The binder covers a broad surface of an SRPBCC family protein from Actinomycetes, taking in several strands, an acidic loop, a recess lined with hydrophobic and aromatic side chains, and the start of a helix. All complexes described here are models, so every binding outcome is a prediction and not a measurement.

Target sequence, possibly one domain of the protein: MTTYHAEKRINHDVTDAFAYLADPANLPEYFPRITSARQVGPDRVQTSAVVDTDGDGDTERVSGEAWFHTDEAKHEITWGSPEHRDYHGSLTVTRGGGESTLLSLQIDAADDHPGIQEALDEALESIAQHLATHSAG

Starting design, a 78-residue minibinder: LSHLSKKELRERLKFVFDFNALYLKEEDVLNWSKEEIRSVVRDRMNNFGGPPGGDFDEEPLNRMVSFIYEALKELKKQ

The two are predicted to dock like this:
């Protein structure tokens, strides 16, 4: 198992950032791969995405399910595969100094494959950019 | 797949890598086994199906793995 980390400091209220990210209904807004998400049990969420399996432009919807936990005291969100225990991750949303918030993302992967760190960095950047536009109200 | 030109196969393969957020390049995976491809595709689908990252339906994953493997096999032919 290999652990991957990324951190990013953002200008966003820490409480608002955590509340937004901890609600699974908001996943499709900041994770563009996810087309729907809803809670289906106490610690279970169902997600969907769109894939193109052979590159012909015809897409299909796929569904997935994960365990999903939040800890308000730690500002921590954790998730993982219910059937493959070697995949899981966490996101913490903590005060980063002054008015800034520190996003810290960690994924544990079963194997070390090319592209995981780049994908993690891009996911965290996407979350940060979306939070900036969400809070502009 | 043998009815597609190599140019068409490369274009489709790149689209599969990019559209499905697999973070793969042809030159890095050209000689991978089907099992190696499946492992990475599952990992990417679990990692980038969302922050919960979950177990997605196996049938579309298996079709994607088979397409990638067979496309790479065709591209290796000379």
């Amino acid at each position: 198992m290999t652990t991957y980390h990324a951190e990013k400091r953002i200008n966003h209220d820490v409480t608002d950032a955590f509340a937004y990210l901890a609600d699974p209904a908001n996943l499709p807004e900041y994770f563009p791969r996810i087309t729907s998400a809803r809670q289906v049990g106490p610690d279970r969420v169902q997600t969907s995405a769109v894939v193109d399996t052979d590159g012909d432009g015809d897409t299909e919807r796929v569904s997935g399910e994960a365990w999903f936990h939040t800890d308000e005291a730690k500002h921590e969100i954790t998730w993982g595969s219910p059937e493959h225990r070697d995949y899981h991750g966490s996101l913490t949303v903590t005060r980063g100094g002054g008015e800034s918030t520190l996003l810290s993302l960690q994924i544990d992967a079963a194997d070390d494959h090319p592209g995981i760190q780049e994908a993690l960095d891009e996911a965290l950047e996407s979350i940060a950019q979306h939070l900036a536009t969400h809070s502009a109200g | 797949l043998s009815h597609l030109s190599k140019k068409e196969l490369r274009e489709r393969l790149k689209f599969v890598f990019d559209f499905n957020a697999l973070y793969l390049k042809e030159e890095d995976v050209l000689n991978w086994s089907k099992e190696e491809i499946r492992s990475v595709v599952r990992d990417r689908m679990n990692n980038f199906g969302g922050p919960p990252g979950g177990d997605f339906d196996e049938e579309p994953l298996n079709r994607m793995v088979s397409f990638i493997y067979e496309a790479l096999k065709e591209l290796k032919k000379q």

The binder's first and fourth helices flank target residues 50–56. Its third helix lies near target residues 111–116, and the loop that follows reaches toward target Leu27, Phe31 and Trp79. Mutations are always in the binder, and each variant is built on and compared with the working design, the best so far.

## Variant 1

Phe19Gln/Gly50Ala/Arg63Lys ranks far worse than the starting design. Binder Phe19 lies against target Val50, Val51, Asp52 and Thr59, whereas glutamine keeps only the backbone hydrogen bond to target Arg33. Lys63 preserves the salt bridge to target Glu60, and Ala50 makes only marginal contact. Losing the aromatic ring is a plausible cause, although it is not tested alone.

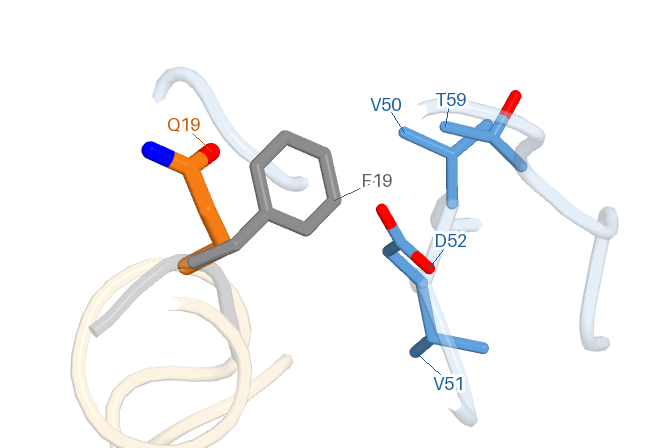
Phe19Gln beside target Val50, Val51, Asp52 and Thr59, with the old side chain gray, the new one orange and the target's residues blue. In every panel, a dashed line is a polar contact in that particular model; only those that persist from model to model count as bonds in the text.

## Variant 2

With Asn47Tyr/Arg63Leu, computed binding goes down. The tyrosine keeps the asparagine's contacts with target Tyr87 and Ile107, adds target His88 and Ala109, and hydrogen-bonds to the backbone of target Asp108. Leu63 rests on target Thr53 but cannot pair with target Glu60, a loss that may outweigh the added packing.

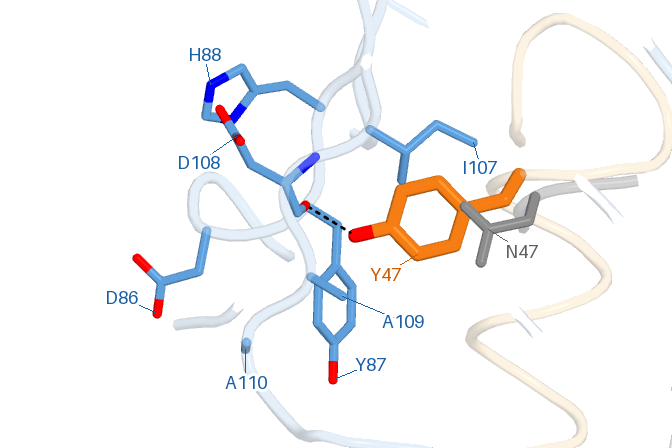
Asn47Tyr with target residues including Tyr87, His88, Ile107, Asp108 and Ala109.

## Variant 3

Val16Phe/Asn20Ser/Phe48Asn makes predicted binding much weaker. Phe16 does not retain valine's contact with target Asp54, and the short Ser20 loses both the packing on target Val51 and the hydrogen bond to the backbone of target Asp52. Asn48 only grazes target Ala119. Binder Phe19 also leaves target residues 50–52, suggesting that the first helix is no longer well seated.

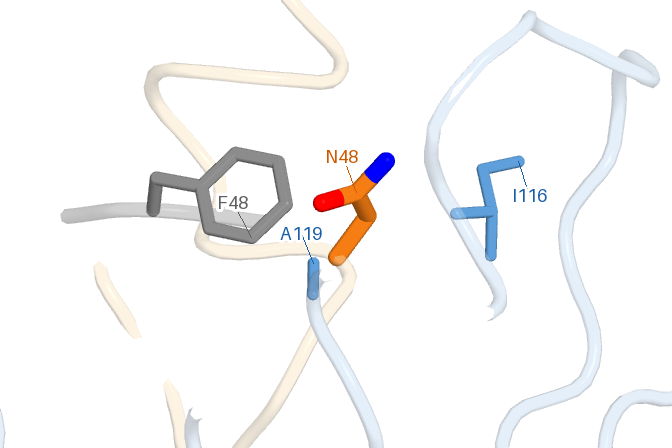
Phe48Asn near target Ile116 and Ala119, with the old binder laid onto the new pose.

## Variant 4

Phe15Tyr/Asp43Phe/Asp57Gln ranks about the same as the working design. Tyr15 covers target Asp52 and Gly55 as phenylalanine does. Phe43 packs against target Tyr87, Ile107, Ala109 and Ile116, a largely nonpolar patch that aspartate hardly reaches, while Gln57 gives up the hydrogen bonds to target Ser63. The gain and loss may cancel, and the starting design is retained.

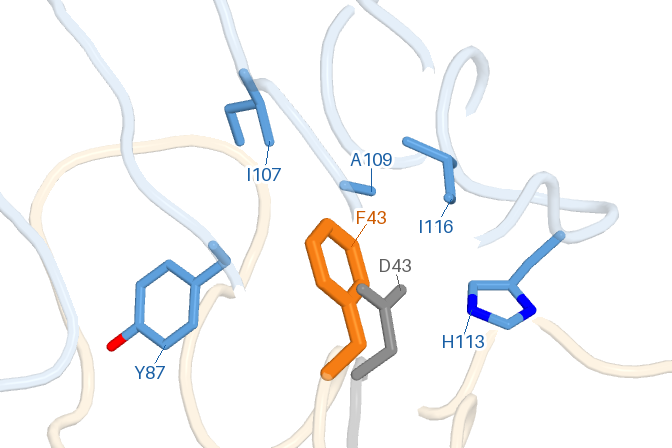
Asp43Phe among target Tyr87, Ile107, Ala109, His113 and Ile116.

## Variant 5

Phe19Tyr/Pro51Glu/Asp55Ser leaves computed binding essentially unchanged. Tyr19 preserves the ring's packing on target residues 50–52 and Thr59. Glu51 exchanges proline's contacts with target Leu27 and Trp79 for target Arg33 and a backbone hydrogen bond to target Tyr87. Ser55 still hydrogen-bonds to target Glu65 and Ser81, losing contact with target Glu83 but also the nearby like charge. None of the mutations is kept.

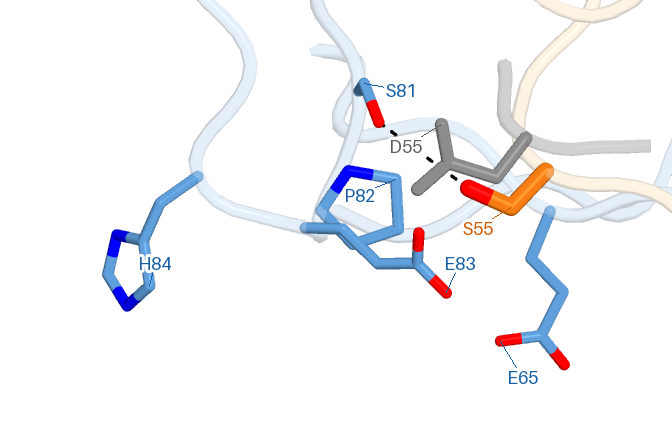
Asp55Ser beside target Glu65, Ser81, Pro82, Glu83 and His84.

## Variant 6

Val40Ile/Gly50Phe/Phe67Tyr ranks far worse, and its complex cannot be modeled reliably. In the working design, Val40 touches target His113, Phe67 lies on target Asp54, and Gly50 skims target Phe31 and Ile34. All three replacements are larger. Crowding at position 50, or the loss of a backbone shape that glycine allows, is possible but unconfirmed.

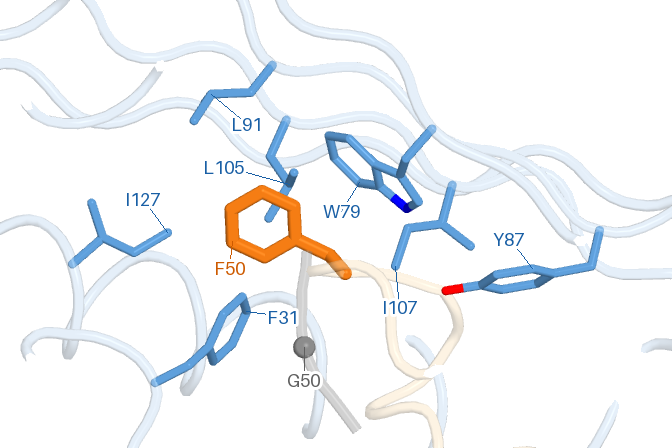
Gly50Phe, laid onto the earlier design's pose, with target residues including Phe31, Trp79, Tyr87 and Ile107.

## Variant 7

Predicted binding is weaker for Arg12Pro/Asn47Asp/Pro51Ala. Pro12 loses arginine's hydrogen bond to the backbone of target Asp54 and its contact with target Asp56, and proline tends to disturb a helix. Asp47 leaves target Tyr87 and Ile107, perhaps because a charge suits that patch poorly. Ala51 keeps target Phe31 but not Leu27 or Trp79. These effects cannot be separated.

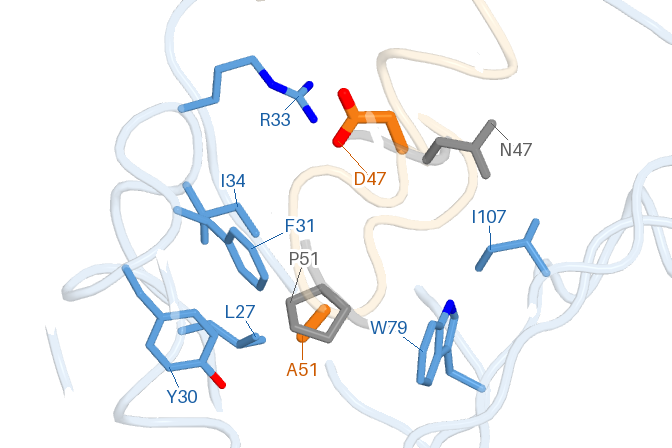
Pro51Ala and Asn47Asp with target residues including Leu27, Phe31, Trp79 and Ile107.

## Variant 8

Tyr23Gly/Asn47Ser/Phe48Met sends computed binding sharply down, with no dependable placement of the binder. The original Tyr23 covers target Gly115, Glu118, Ala119 and Glu122 and hydrogen-bonds to the last, which glycine has no side chain to do. The neighbors of target Tyr87 and Ala119, binder positions 47 and 48, change as well, so the cause remains open.

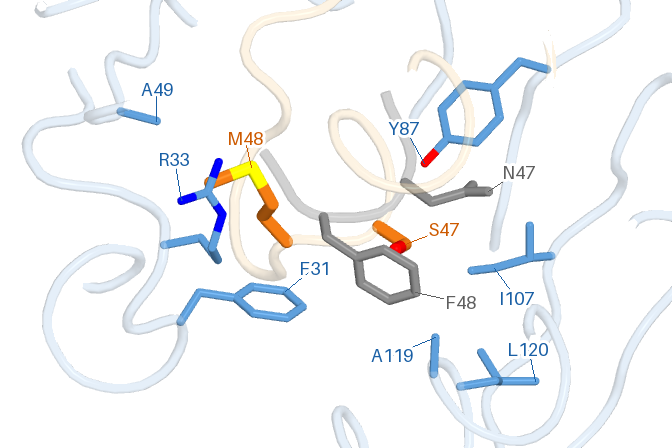
Asn47Ser and Phe48Met, laid onto the earlier design's pose, with target residues including Tyr87, Ile107, Ala119 and Leu120.

## Variant 9

Asp43Ser/Pro51Gly ranks better and becomes the working design. Neither new residue makes much contact, and Gly51 gives up proline's packing on target Leu27, Phe31 and Trp79. However, binder Arg44 gains a salt bridge to target Asp111 and a hydrogen bond to the backbone of target His113, while binder Ser39 loses its bonds to both. Removing the neighboring negative charge may free the arginine, and glycine may relax the loop, but neither mutation is isolated.

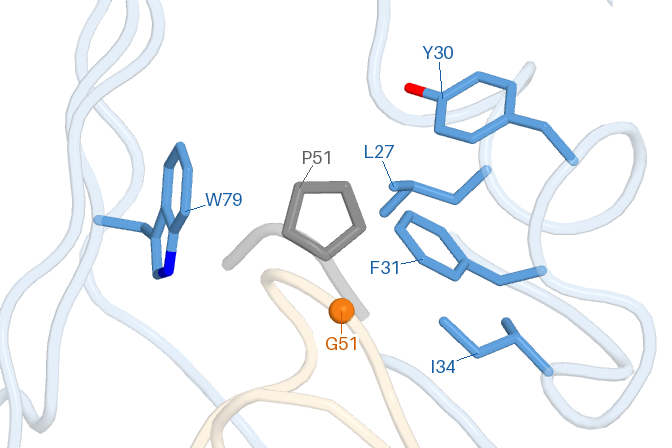
Pro51Gly near target Leu27, Tyr30, Phe31, Ile34 and Trp79.

## Variant 10

Against the new working design, Asp57Thr/Arg63Thr/Met64Tyr ranks far worse. Thr57 loses the backbone pairing with target Ser63. Thr63 touches target Thr53 and Asp54 but forfeits the salt bridge to target Glu60, and Tyr64 lacks methionine's contact with target Val51. The fourth helix thus loses both a charge pair and nonpolar packing, which probably contribute to the drop.

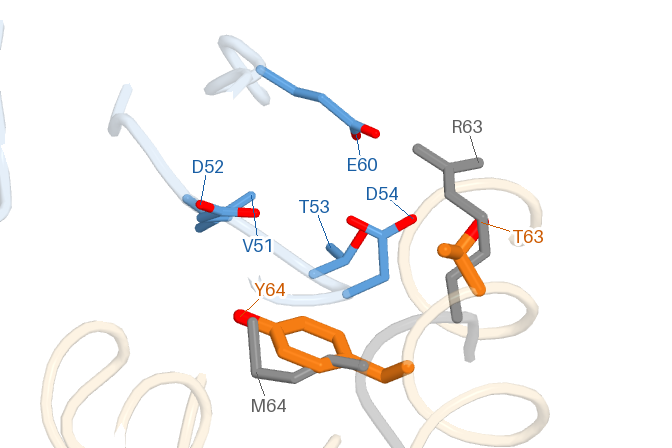
Met64Tyr and Arg63Thr with target Val51, Asp52, Thr53, Asp54 and Glu60.

## Variant 11

Pro52Phe/Phe67Tyr gives much weaker predicted binding and no trustworthy model of the complex. In the working design, Pro52 nestles among target Leu27, Phe31, Phe68 and Trp79. Phenylalanine is also hydrophobic, but may be too large or fail to hold the loop's shape. Tyr67, which adds a hydroxyl to the ring beside target Asp54, could also contribute.

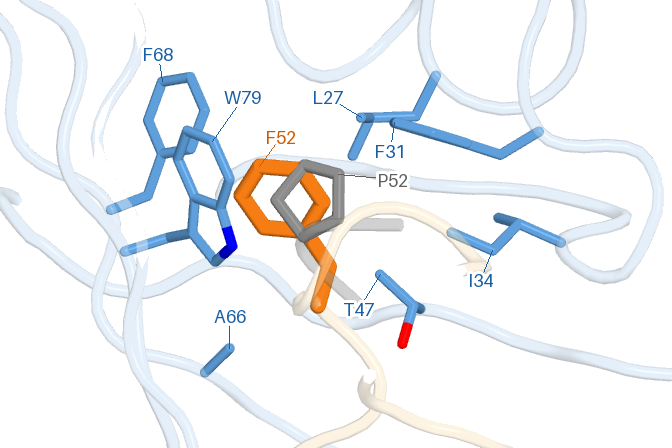
Pro52Phe with target residues including Leu27, Phe31, Phe68 and Trp79.

## Variant 12

Computed binding falls steeply with Val40Ile/Arg44Lys/Pro52Leu. Ile40 keeps target His113 but loses target Asp111, and Leu52 stays in the recess but loses target Phe31. Lys44 makes no stable contact, whereas arginine pairs with target Asp111, hydrogen-bonds to the backbone of target His113 and Pro114, and lies on target Ile116. Positive charge alone seems unable to replace the branched guanidinium group.

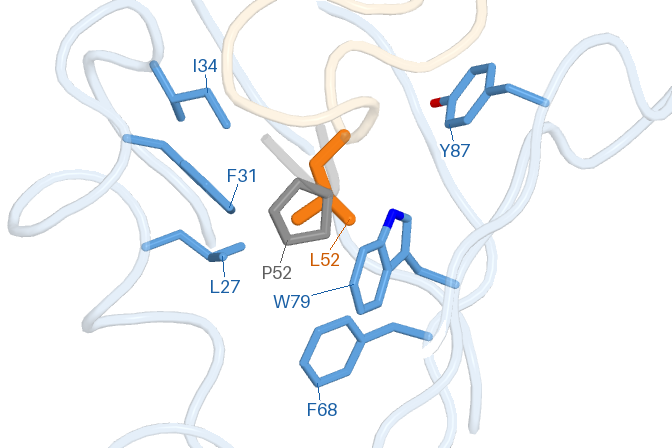
Pro52Leu among target Leu27, Phe31, Ile34, Phe68, Trp79 and Tyr87.

## Variant 13

Phe48Tyr/Gly50Leu/Phe67Gly ranks far worse, leaving the binder's position uncertain. Tyr48 adds a hydroxyl to a ring that rests on nonpolar target Ala119 and Leu120, and Gly67 removes the ring that covers target Asp54. Leu50 is another replacement of this glycine to accompany a large drop, which suggests, without proving, that a side chain is unwelcome there.

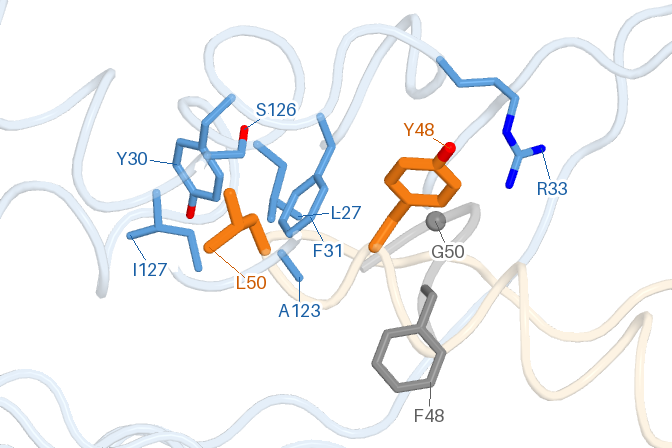
Gly50Leu and Phe48Tyr, laid onto the earlier design's pose, with target residues including Leu27, Phe31, Arg33 and Ala123.

## Variant 14

For Arg12Asn/Asp57Asn/Phe67Tyr, predicted binding is weaker. Asn12 hydrogen-bonds to the backbone of target Asp54 but loses contact with target Asp56 and brings no positive charge to this acidic loop. Asn57 loses the backbone pairing with target Ser63. Tyr67 still packs on target Asp54, so tyrosine here does not by itself prevent a modeled complex.

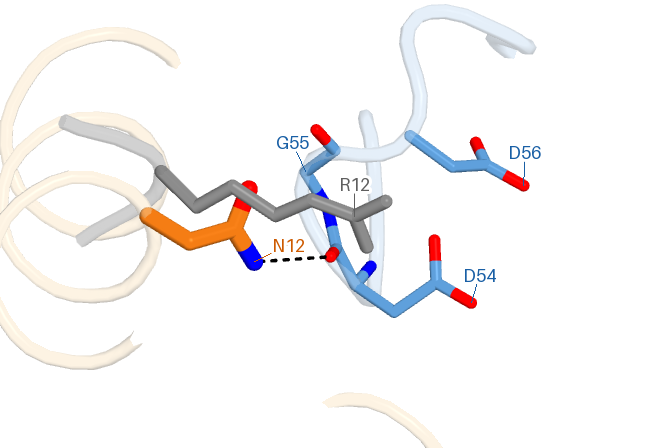
Arg12Asn beside target Asp54, Gly55 and Asp56.

## Variant 15

Phe15Asn/Asn47Ser changes the ranking little and is not adopted. Asn15 trades phenylalanine's packing on target Asp52 for a hydrogen bond to the backbone of target Gly55, an apparently even exchange on this polar loop. Ser47 keeps the contact with target Tyr87. Its tolerance here points toward the other mutations as the trouble in variant 8.

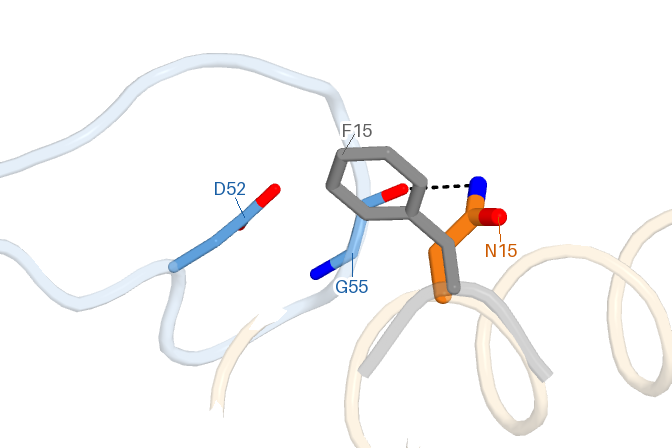
Phe15Asn beside target Asp52 and Gly55.

## Variant 16

Val16Arg/Glu36Gln/Arg44Glu lowers computed binding greatly. Glu44 forms a salt bridge with target Arg33 but abandons arginine's contacts with target Asp111, His113, Pro114 and Ile116. Gln36 loses only a faint contact with target His113. Arg16 loses target Asp54 despite their opposite charges, and binder Phe19 leaves target residues 50–52, as in variant 3. A large residue at position 16 may displace the helix.

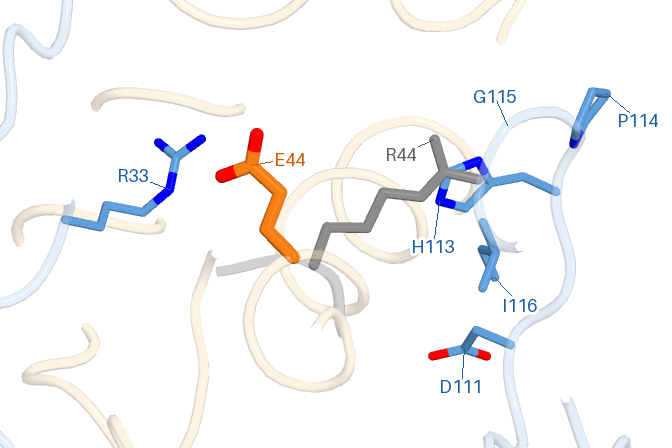
Arg44Glu with target Arg33, Asp111, His113, Pro114, Gly115 and Ile116.

## Variant 17

Phe19Tyr/Asn46Asp ranks about level with the working design, which stays in place. Tyr19 again preserves the ring's packing and adds a backbone hydrogen bond to target Arg33. Asp46 loses contact with target Tyr87 and sits near the like-charged target Asp86. Binder Tyr23 loses its hydrogen bond to target Glu122, as in variant 5, so that bond appears dispensable.

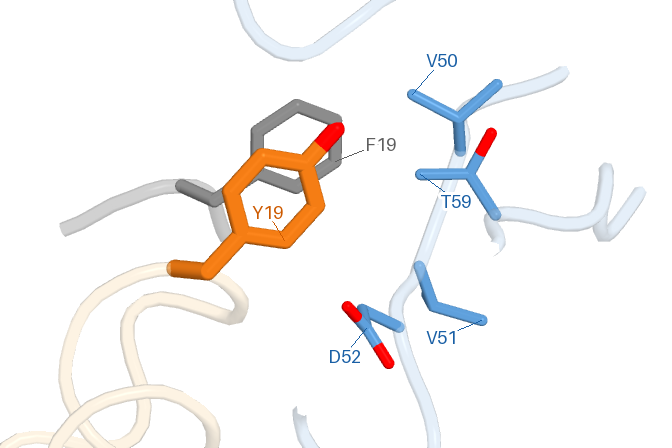
Phe19Tyr against target Val50, Val51, Asp52 and Thr59.

## Variant 18

Computed binding goes up with Phe15Asn/Ala21Gly/Phe48Ile, and all three mutations enter the working design. Ile48 packs on target Arg33 and Ile34, where phenylalanine faces target Ala119 and Leu120. Gly21 brushes target Arg33, and binder Asn20 gains a backbone hydrogen bond to it. Asn15 again bonds to target Gly55. Since variant 15 contains Asn15 without a gain, the closer fit around target Arg33 is the likelier explanation, though positions 21 and 48 cannot be separated.

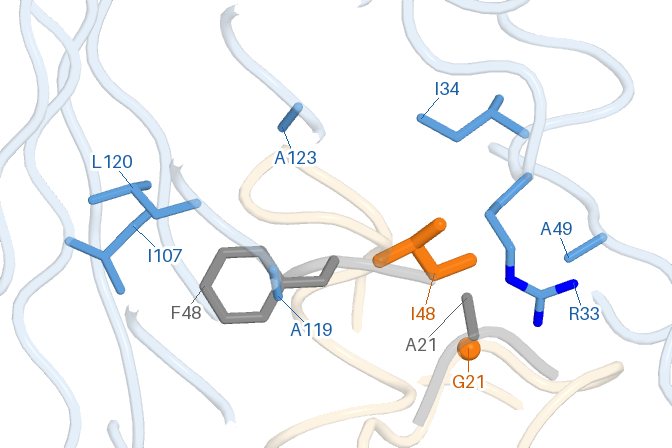
Phe48Ile and Ala21Gly with target residues including Arg33, Ile34, Ala119 and Leu120.

## Variant 19

Arg12Asn/Arg44Glu ranks worse than the updated working design. Asn12 keeps the hydrogen bond to target Asp54 but loses target Asp56. Glu44 again turns to target Arg33, giving up target Asp111 and the neighboring backbone bonds. Both mutations remove positive charge from an acidic surface, and the new salt bridge apparently does not compensate.

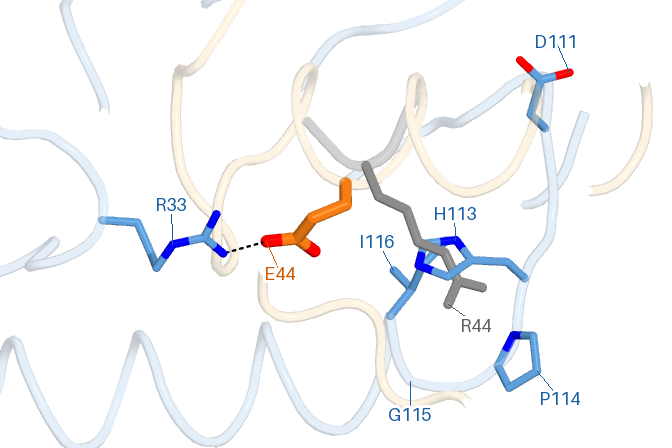
Arg44Glu among target Arg33, Asp111, His113, Pro114, Gly115 and Ile116.

## Final design and target preferences

The best design overall is variant 18, which carries Phe15Asn/Ala21Gly/Asp43Ser/Phe48Ile/Pro51Gly. It ranks better than the starting design, and its interface is modeled with confidence.

Final sequence: LSHLSKKELRERLKNVFDFNGLYLKEEDVLNWSKEEIRSVVRSRMNNIGGGPGGDFDEEPLNRMVSFIYEALKELKKQ

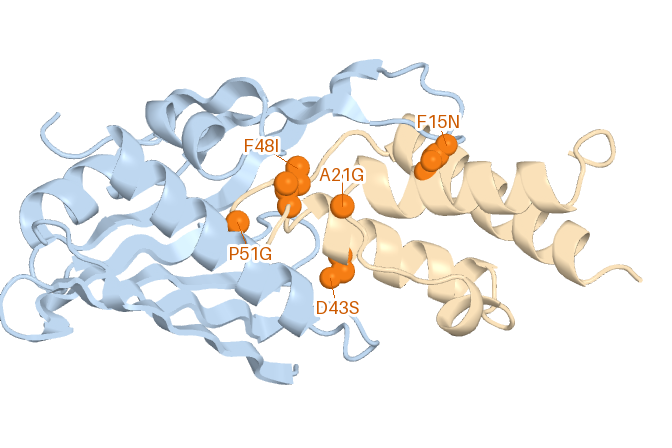
The final complex, with the target pale blue, the binder pale orange and the side chains that differ from the start as orange spheres.

Because the mutations come in groups, preferences at single positions are inferences. Along target residues 50–56, the predictions favor an aromatic ring at binder position 19, either phenylalanine or tyrosine, supported by compact Val16 and hydrogen-bonding Asn20. Position 15 accepts a ring or asparagine. The target's acidic patches appear to suit arginine: binder Arg12 near target Asp54 and Asp56, binder Arg44 at target Asp111 and the adjoining backbone, and binder Arg63 at target Glu60.

In the hydrophobic recess, the predictions favor binder Pro52 preceded by two glycines. Small residues at binder positions 21 and 43 and isoleucine at 48 accompany the gains. Binder Tyr23, Val40, Met64 and Phe67 are best retained on this limited evidence, as are the backbone bonds from binder residues 55 and 57 to target Glu65 and Ser63. The changes to avoid are added bulk at binder positions 16, 50 and 52, loss of the ring at 19, and replacement of these arginines, even by lysine.